# Side-chain replacements in a nanobody directed at an ADP-ribosyl cyclase

The target is ADP-ribosyl cyclase/cyclic ADP-ribose hydrolase from Pentapetalae.

Target sequence: MATPIETPKASNSSSEFKFNYDIFLSFRGLDTRKKFTDHLYHALNRAGFRTFRDDDEIRRSENINSELQRAIKYSKMSLIVFSEDYASSNACLFEVQTILEHCKKSDHFILPVFYDVDPGRVKEQARDLEKKDSSEKTKGRSAALKEVASMAGMVLQNQEDG

Starting nanobody (numbered sequentially, not by an antibody scheme): QVQLVESGGGMVQPGGSLRLSCAASGFDIRFGALSWVRRAPGKGPEWVSTIIVVLDTTDYADSVKGRFTISRDNAKNTLYLQMNSLKPEDTALYYCAKPRNSAGKPSAYWGQGTQVTVSS

Backbone model:
């Protein structure tokens, strides 16, 4: 039974302040050129946008997932950098699904950036996931990927230095 | 809730200029993609221009490139379209649009539009 004055503890208020971001940046570290995502991250921060940068190469713990969910929840938008192998990362698939679910419950804006891929290629990758694994988990992730890839976004090609 | 109010339309002669405004409320234009779309008499909607504020990037339809400039004032939460070298074919009802984050279609909040008439 929930109490009507169940206020967050002092540590909870600290946690909410720590996760007060403008932008959640999702990308596949192995696929994107580090220079491009580093430039983007720093450019966003210099423009005054507090940006959470999630590098899928260094996370796969349950604690990290709860931090990601909070960072997405308290961000005003997500910038998703799709690349040739974005869909091959289970961490990235978790993120795109979580971002889309949050977007459906809030004013969270999603901006897909297609780095050396186009939306059709990302949708093809989603279909390939389903062909290899018919589980409900994979169907959900594939559906999320297709939905986000269908949103208005930016297509970038031959980006040497972003 | 989300509201978009266009203004600045009017009648001009070919070669003239107009500046359209779109006052936004209920959301922060910094965290969105905002577009100008126009609808000529008897025709469907035509995309004109888009700005993505966080990336400070703009894009234009080929038919207006070099003549129209999209811009914004973040402090006023307002989008602009500077239209120069206007032609009769630019005659249309001009809307600003904000997507609803719905996939697979141009699902957007729209203003009521502002009429631009270029008479020759």
């Amino acid at each position: 039974m929930a109490t009507p004055i169940e206020t967050p503890k002092a540590s909870n208020s600290s946690s909410e302040f720590k996760f007060n971001y403008d932008i959640f940046l999702s990308f596949r570290g192995l696929d994107t050129r580090k220079k491009f995502t580093d430039h983007l991250y720093h450019a966003l921060n210099r423009a005054g946008f507090r940006t959470f940068r999630d590098d899928d190469e260094i996370r796969r713990s349950e604690n990290i997932n709860s931090e990601l969910q909070r960072a997405i929840k308290y961000s005003k938008m997500s910038l998703i950098v799709f690349s040739e192998d974005y869909a091959s990362s289970n961490a990235c698939l978790f993120e795109v699904q979580t971002i889309l679910e949050h977007c459906k419950k809030s004013d969270h804006f999603i901006l897909p950036v297609f780095y050396d891929v186009d939306p059709g290629r990302v949708k093809e990758q989603a279909r390939d996931l389903e062909k290899k694994d018919s589980s409900e988990k994979t169907k959900g992730r594939s559906a999320a990927l297709k939905e986000v890839a269908s949103m208005a976004g930016m297509v970038l090609q031959n980006q040497e230095d972003g | 809730q989300v509201q978009l109010v266009e203004s600045g339309g009017g009648m001009v002669q070919p070669g003239g200029s107009l500046r359209l405004s779109c006052a936004a409320s209920g959301f922060d234009i910094r965290f969105g993609a905002l577009s100008w779309v126009r609808r000529a008499p008897g025709k469907g909607p035509e995309w004109v221009s888009t700005i993505i504020v966080v990336l400070d990037t703009t894009d234009y339809a080929d038919s207006v490139k070099g003549r129209f400039t999209i811009s914004r004032d973040n402090a006023k939460n307002t989008l602009y379209l500077q239209m120069n070298s206007l032609k009769p074919e630019d005659t249309a009802l001009y809307y600003c649009a904000k997507p609803r984050n719905s996939a697979g279609k141009p699902s957007a909040y729209w203003g009521q539009g502002t009429q631009v008439t270029v008479s020759s």

All structures and outcomes are computational predictions, assessed at the binding interface, rather than measurements.

## 1. R30N/G32E/N101L/G104R

Binder R30 rests on target F49, and binder G32 grazes target F109. Binder N101 contacts target C103 and hydrogen-bonds to the target H108 backbone, while binder G104 has no steady partner. After these replacements, predicted affinity is lower, and the starting design remains the current lead. The pose shifts, and binder L101 and S102 hydrogen-bond to target D107, which may not compensate for the lost bond.

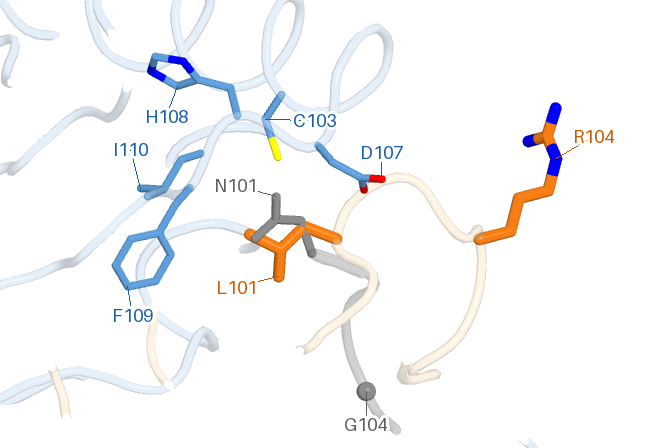
N101L/G104R (old side chains gray, new orange) near target C103, D107 and H108 (blue), with the old binder overlaid on the new pose. These views use one predicted model apiece and draw its polar contacts as dashes; the description keeps to bonds found in a majority of the models.

## 2. V54W/P99M

Binder V54, in CDR2, sits against target I23, F49 and M77; binder P99 makes no lasting contact. The variant is predicted to be strongly destabilizing for binding. No reliable pose emerges, possibly because tryptophan overfills this hydrophobic site.

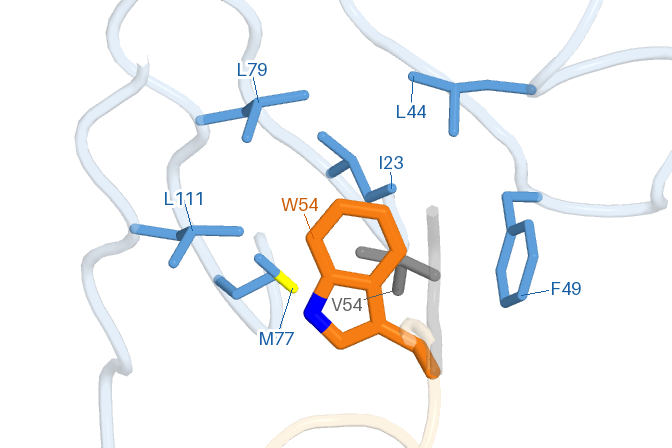
V54W near target I23, F49 and M77.

## 3. V54D/T57M/N101H/G104Q

This design alters binder V54 in the hydrophobic site, hydrogen-bonding N101, unengaged G104 and T57, which touches target M154. Owing to these replacements, the modelled complex weakens greatly. Its geometry is uncertain, but burying aspartate among nonpolar groups is a plausible cost.

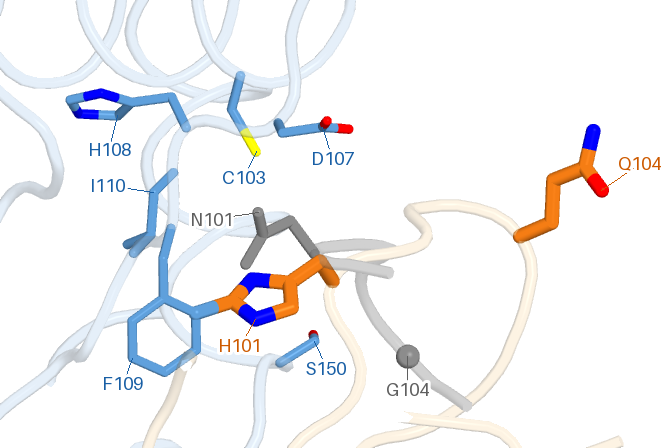
N101H/G104Q near target C103, H108 and S150.

## 4. P99A/N101W

In CDR3, binder P99 is unengaged, while binder N101 contacts target C103 and H108. When P99A/N101W is introduced, predicted binding improves, and this design becomes the current lead. Binder W101 lies against target E147, S150 and M151 and hydrogen-bonds to the glutamate. The broad indole ring may explain the gain, although the proline replacement could contribute.

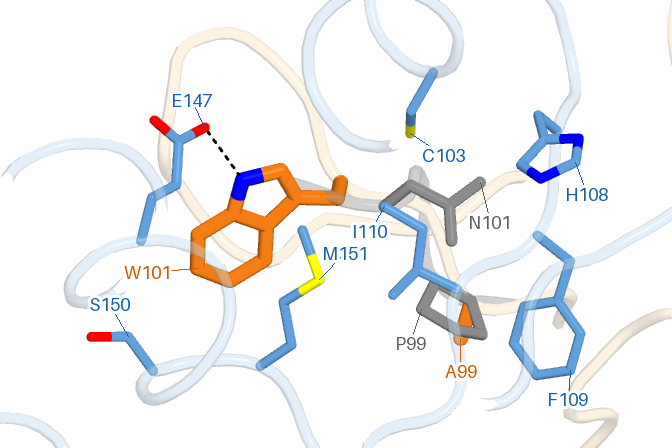
P99A/N101W near target E147, S150 and M151.

## 5. R30S/V54Y

Binder R30 and V54 both touch target F49, the valine also meeting target I23 and M77. After R30S/V54Y, predicted affinity is much lower. The binder cannot be placed confidently; tyrosine, like tryptophan, may be too large for the valine's site.

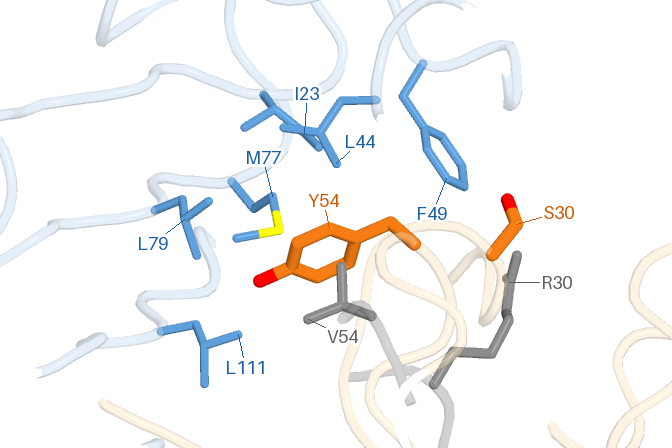
R30S/V54Y near target I23, F49 and M77.

## 6. I52T/T57S/W101V/G104F

Binder I52 contacts target L111, and binder W101 covers target E147, S150 and M151. Binder T57 and G104 graze target M154 and E147, respectively. The computed verdict on this variant is destabilizing for binding. In a shifted pose, binder V101 meets target C103, H108 and F109, probably a poor exchange for the indole's packing and hydrogen bond.

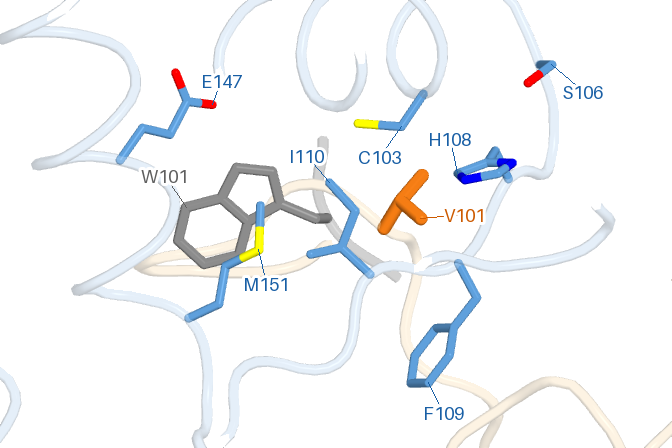
W101V near target C103, F109, E147 and M151.

## 7. R30E/F31M/A33L/L55I

Binder F31, in CDR1, nestles among target D22, F49, K76 and M77. Binder R30, A33 and L55 touch target F49, F109 and the L111 and M154 pair, respectively. Owing to these replacements, the predicted complex weakens sharply. No dependable pose remains, and loss of the aromatic ring is one possible cause.

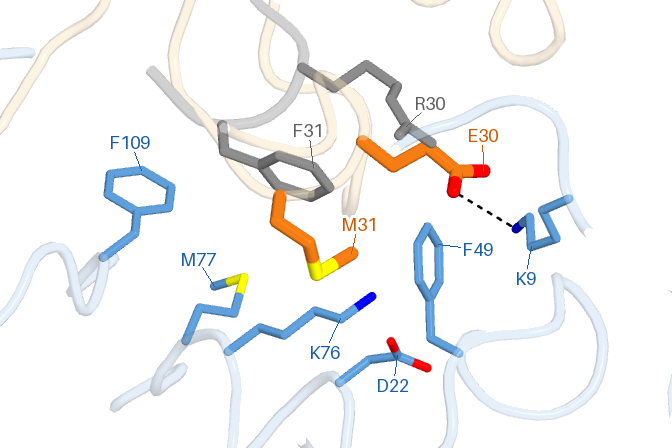
R30E/F31M near target D22, F49, K76 and M77.

## 8. V53P/T57S/W101P/S102D

Binder V53 and S102 lack steady partners, binder T57 brushes target M154, and binder W101 engages target E147, S150 and M151. When these replacements enter the current lead, predicted binding is weakened. Binder P101 reaches only target C103 and cannot donate a hydrogen bond, which may account for the decline.

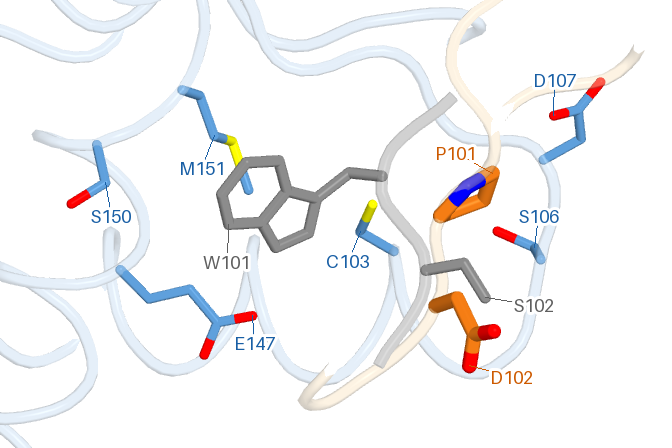
W101P/S102D near target C103, E147 and M151.

## 9. A33I/V53P/W101Q/A103N

Binder A33 touches only target F109, binder W101 hydrogen-bonds to target E147, and binder V53 and A103 are unengaged. After these replacements, predicted affinity is higher, and all four are carried forward. Binder I33 spans target F109, L111 and A152. Binder Q101 contacts target F109, I110 and M151 and hydrogen-bonds to that isoleucine's backbone. Fuller nonpolar packing and a well-placed amide probably help, but their effects are not separated.

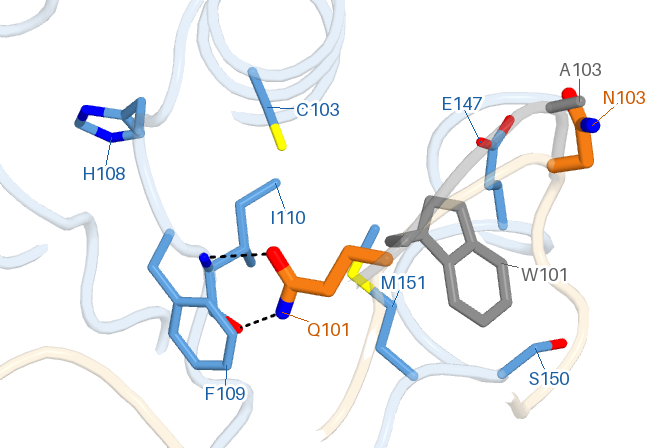
W101Q/A103N near target F109, I110, E147 and M151.

## 10. R30Y/G32S/I33R/N103F

Binder R30 lies on target F49, near the like-charged target K76, and binder I33 covers target F109, L111 and A152. Binder G32 and N103 make only glancing contacts. This variant is computed to be strongly destabilizing for binding. Its pose is unresolved; arginine's charge plausibly suits the isoleucine's nonpolar surroundings poorly.

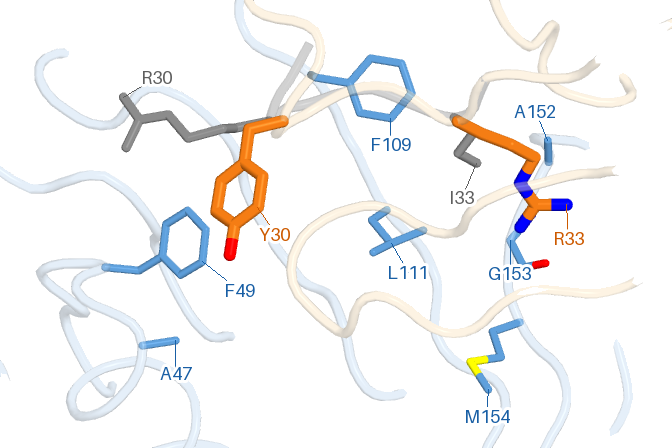
R30Y/I33R near target F49, F109 and L111, with the variant overlaid on the earlier pose.

## 11. G32L/D56Y

Binder G32 skims target F109, and binder D56 has no regular partner. Owing to G32L/D56Y, the modelled complex weakens markedly. The pose moves, binder Y56 only brushes target F49, and binder I33 loses target L111 and A152. That loss may outweigh a new contact between binder P53 and target F109.

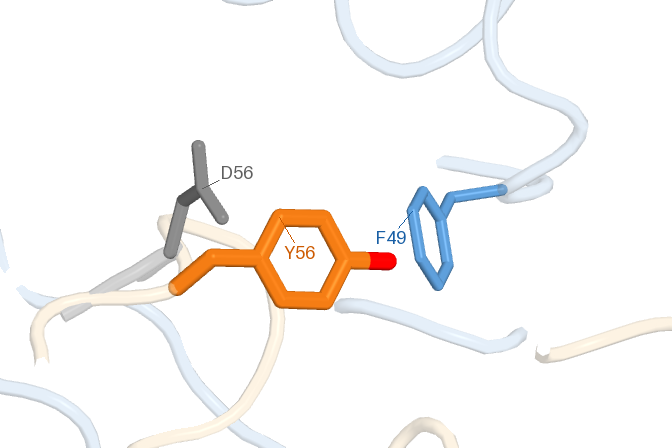
D56Y near target F49, with the old binder overlaid on the new pose.

## 12. S102D/K105P

Neither binder S102 nor K105, both in CDR3, contacts the target steadily. When S102D/K105P is introduced, predicted binding improves, and the design becomes the current lead. Binder D102 merely grazes target C103 and K104, and binder P105 remains unengaged, so the contacts do not explain the gain. Charge attraction to the target lysine or a stiffer loop might contribute.

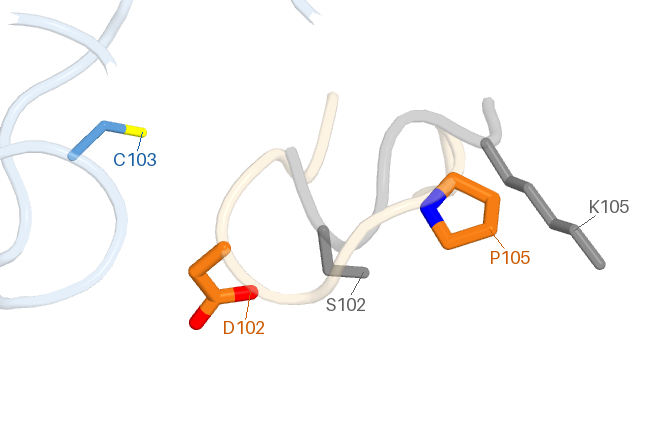
S102D/K105P near target C103.

## 13. F31E/V54D

Binder F31 and V54 share the patch around target F49 and M77. After F31E/V54D, predicted affinity is far lower. No trustworthy pose is found, consistent with the cost of stripping water from two carboxylates at a largely nonpolar surface.

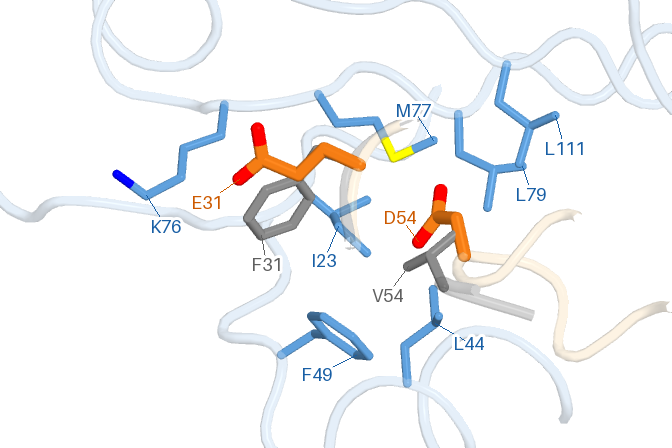
F31E/V54D near target I23, F49 and M77, with the variant overlaid on the earlier pose.

## 14. L55F/Q101L

Binder L55 rests on target L111, and binder Q101 hydrogen-bonds to target I110. The predicted effect of this pair is a large destabilization of binding. Binder F55 reaches target L40, L79, L111, V113 and M154, but binder R30, V54 and T57 lose target F49, I23 and M154, respectively. The ring may displace its neighbours, while binder L101 forfeits the hydrogen bond.

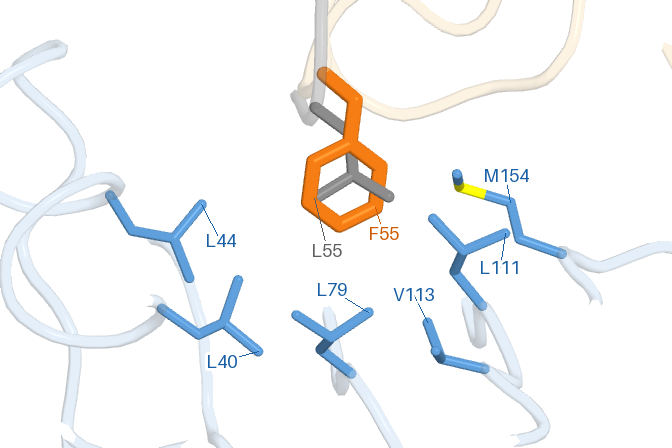
L55F near target L40, L79, L111 and V113.

## 15. R30M/G32W

Binder R30 contacts target F49, and binder G32 lightly touches target F109. Owing to R30M/G32W, the computed complex weakens substantially. Binder M30 keeps the arginine's contact and binder W32 meets target D107 and F109, but the pose shifts, suggesting little room for bulk at the glycine.

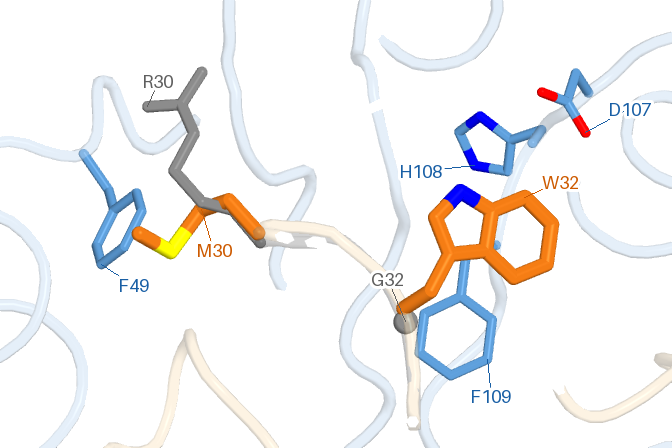
R30M/G32W near target F49, D107 and F109.

## 16. Q101P/P106G

Binder Q101 engages target F109, I110 and M151, while binder P106 rests on target S150. When Q101P/P106G enters the current lead, predicted binding is greatly weakened. Binder P101 touches only target C103, and binder G106 has no steady contact. Lost packing and the missing hydrogen bond probably both matter.

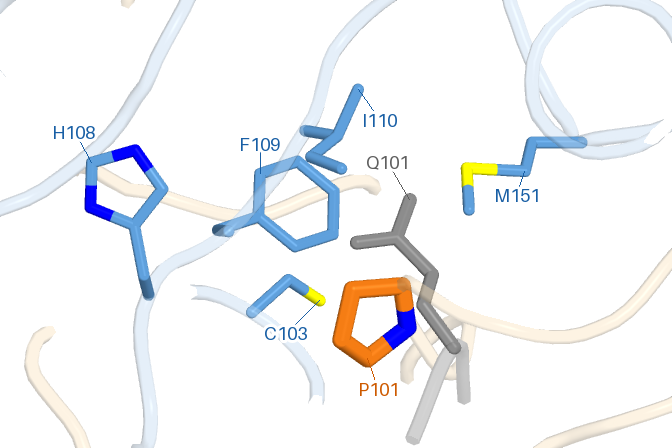
Q101P near target C103, I110 and M151.

## 17. F31N/Q101I

Binder F31 contacts target D22, F49, K76 and M77, and binder Q101 bonds to the target I110 backbone. After F31N/Q101I, expected affinity is much lower. Placement of the binder becomes uncertain, perhaps because CDR1 and CDR3 each lose an anchor.

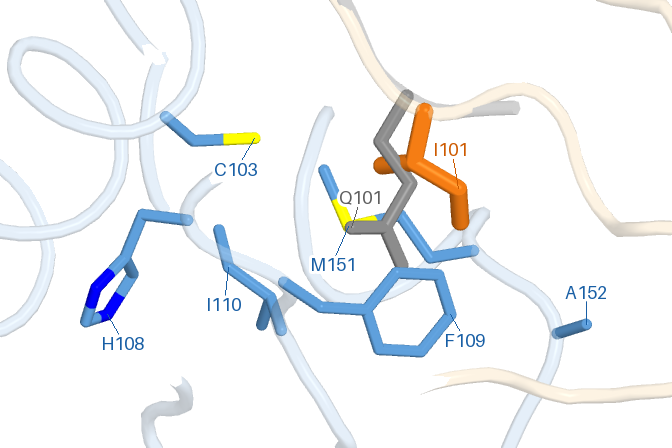
Q101I near target F109, I110 and M151, with the variant overlaid on the earlier pose.

## 18. V54L/Q101L

Binder V54 fits against target I23, F49 and M77, and binder Q101 against target F109, I110 and M151. The variant is modelled as strongly destabilizing for binding, with no reliable pose. Leucine cannot reproduce the amide's hydrogen bond and may also fit the valine's site poorly.

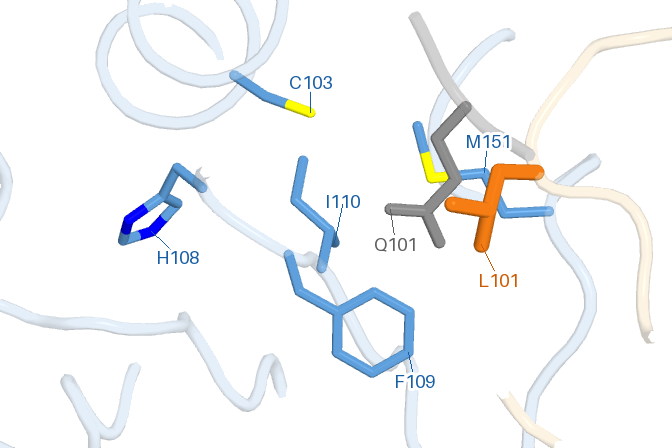
Q101L near target C103, I110 and M151.

## Final design and target preferences

Design 12 is the best overall, carrying A33I/V53P/P99A/N101Q/S102D/A103N/K105P. Its predicted binding is far better than that of the starting nanobody, and its interface is modelled with confidence.

Final sequence: QVQLVESGGGMVQPGGSLRLSCAASGFDIRFGILSWVRRAPGKGPEWVSTIIPVLDTTDYADSVKGRFTISRDNAKNTLYLQMNSLKPEDTALYYCAKARQDNGPPSAYWGQGTQVTVSS

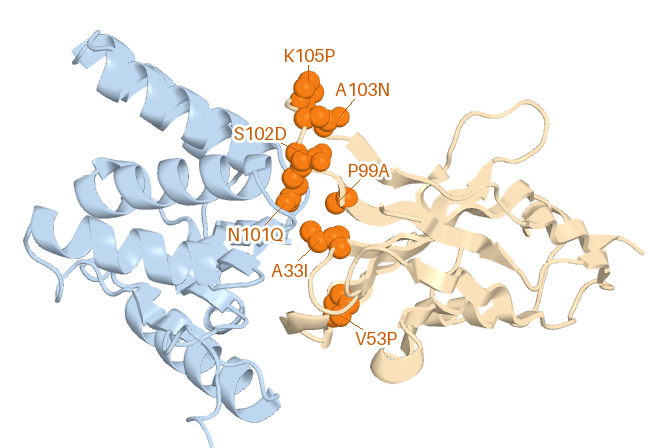
The final complex, with the target pale blue, the binder pale orange and side chains that differ from the start as orange spheres.

The predictions favor closely fitted hydrophobic side chains on two target patches. Aromatic F31 and compact V54 of the binder cover the patch around target F49 and M77. Aliphatic I33, I52 and L55 of the binder gather around target L111. At binder position 101, the favored design uses glutamine to hydrogen-bond to the target I110 backbone; tryptophan, which bonds elsewhere, also appears in an improved design. Binder R30, T57, A99 and P106 add supporting contacts.

The predictions disfavor charge at binder positions 31, 33 and 54, added bulk at 32 and 54, and aliphatic residues or proline at 101. Extra contacts, such as those of binder F55, need not help when existing ones are lost. Because every design combines replacements, these preferences remain inferences from recurring patterns.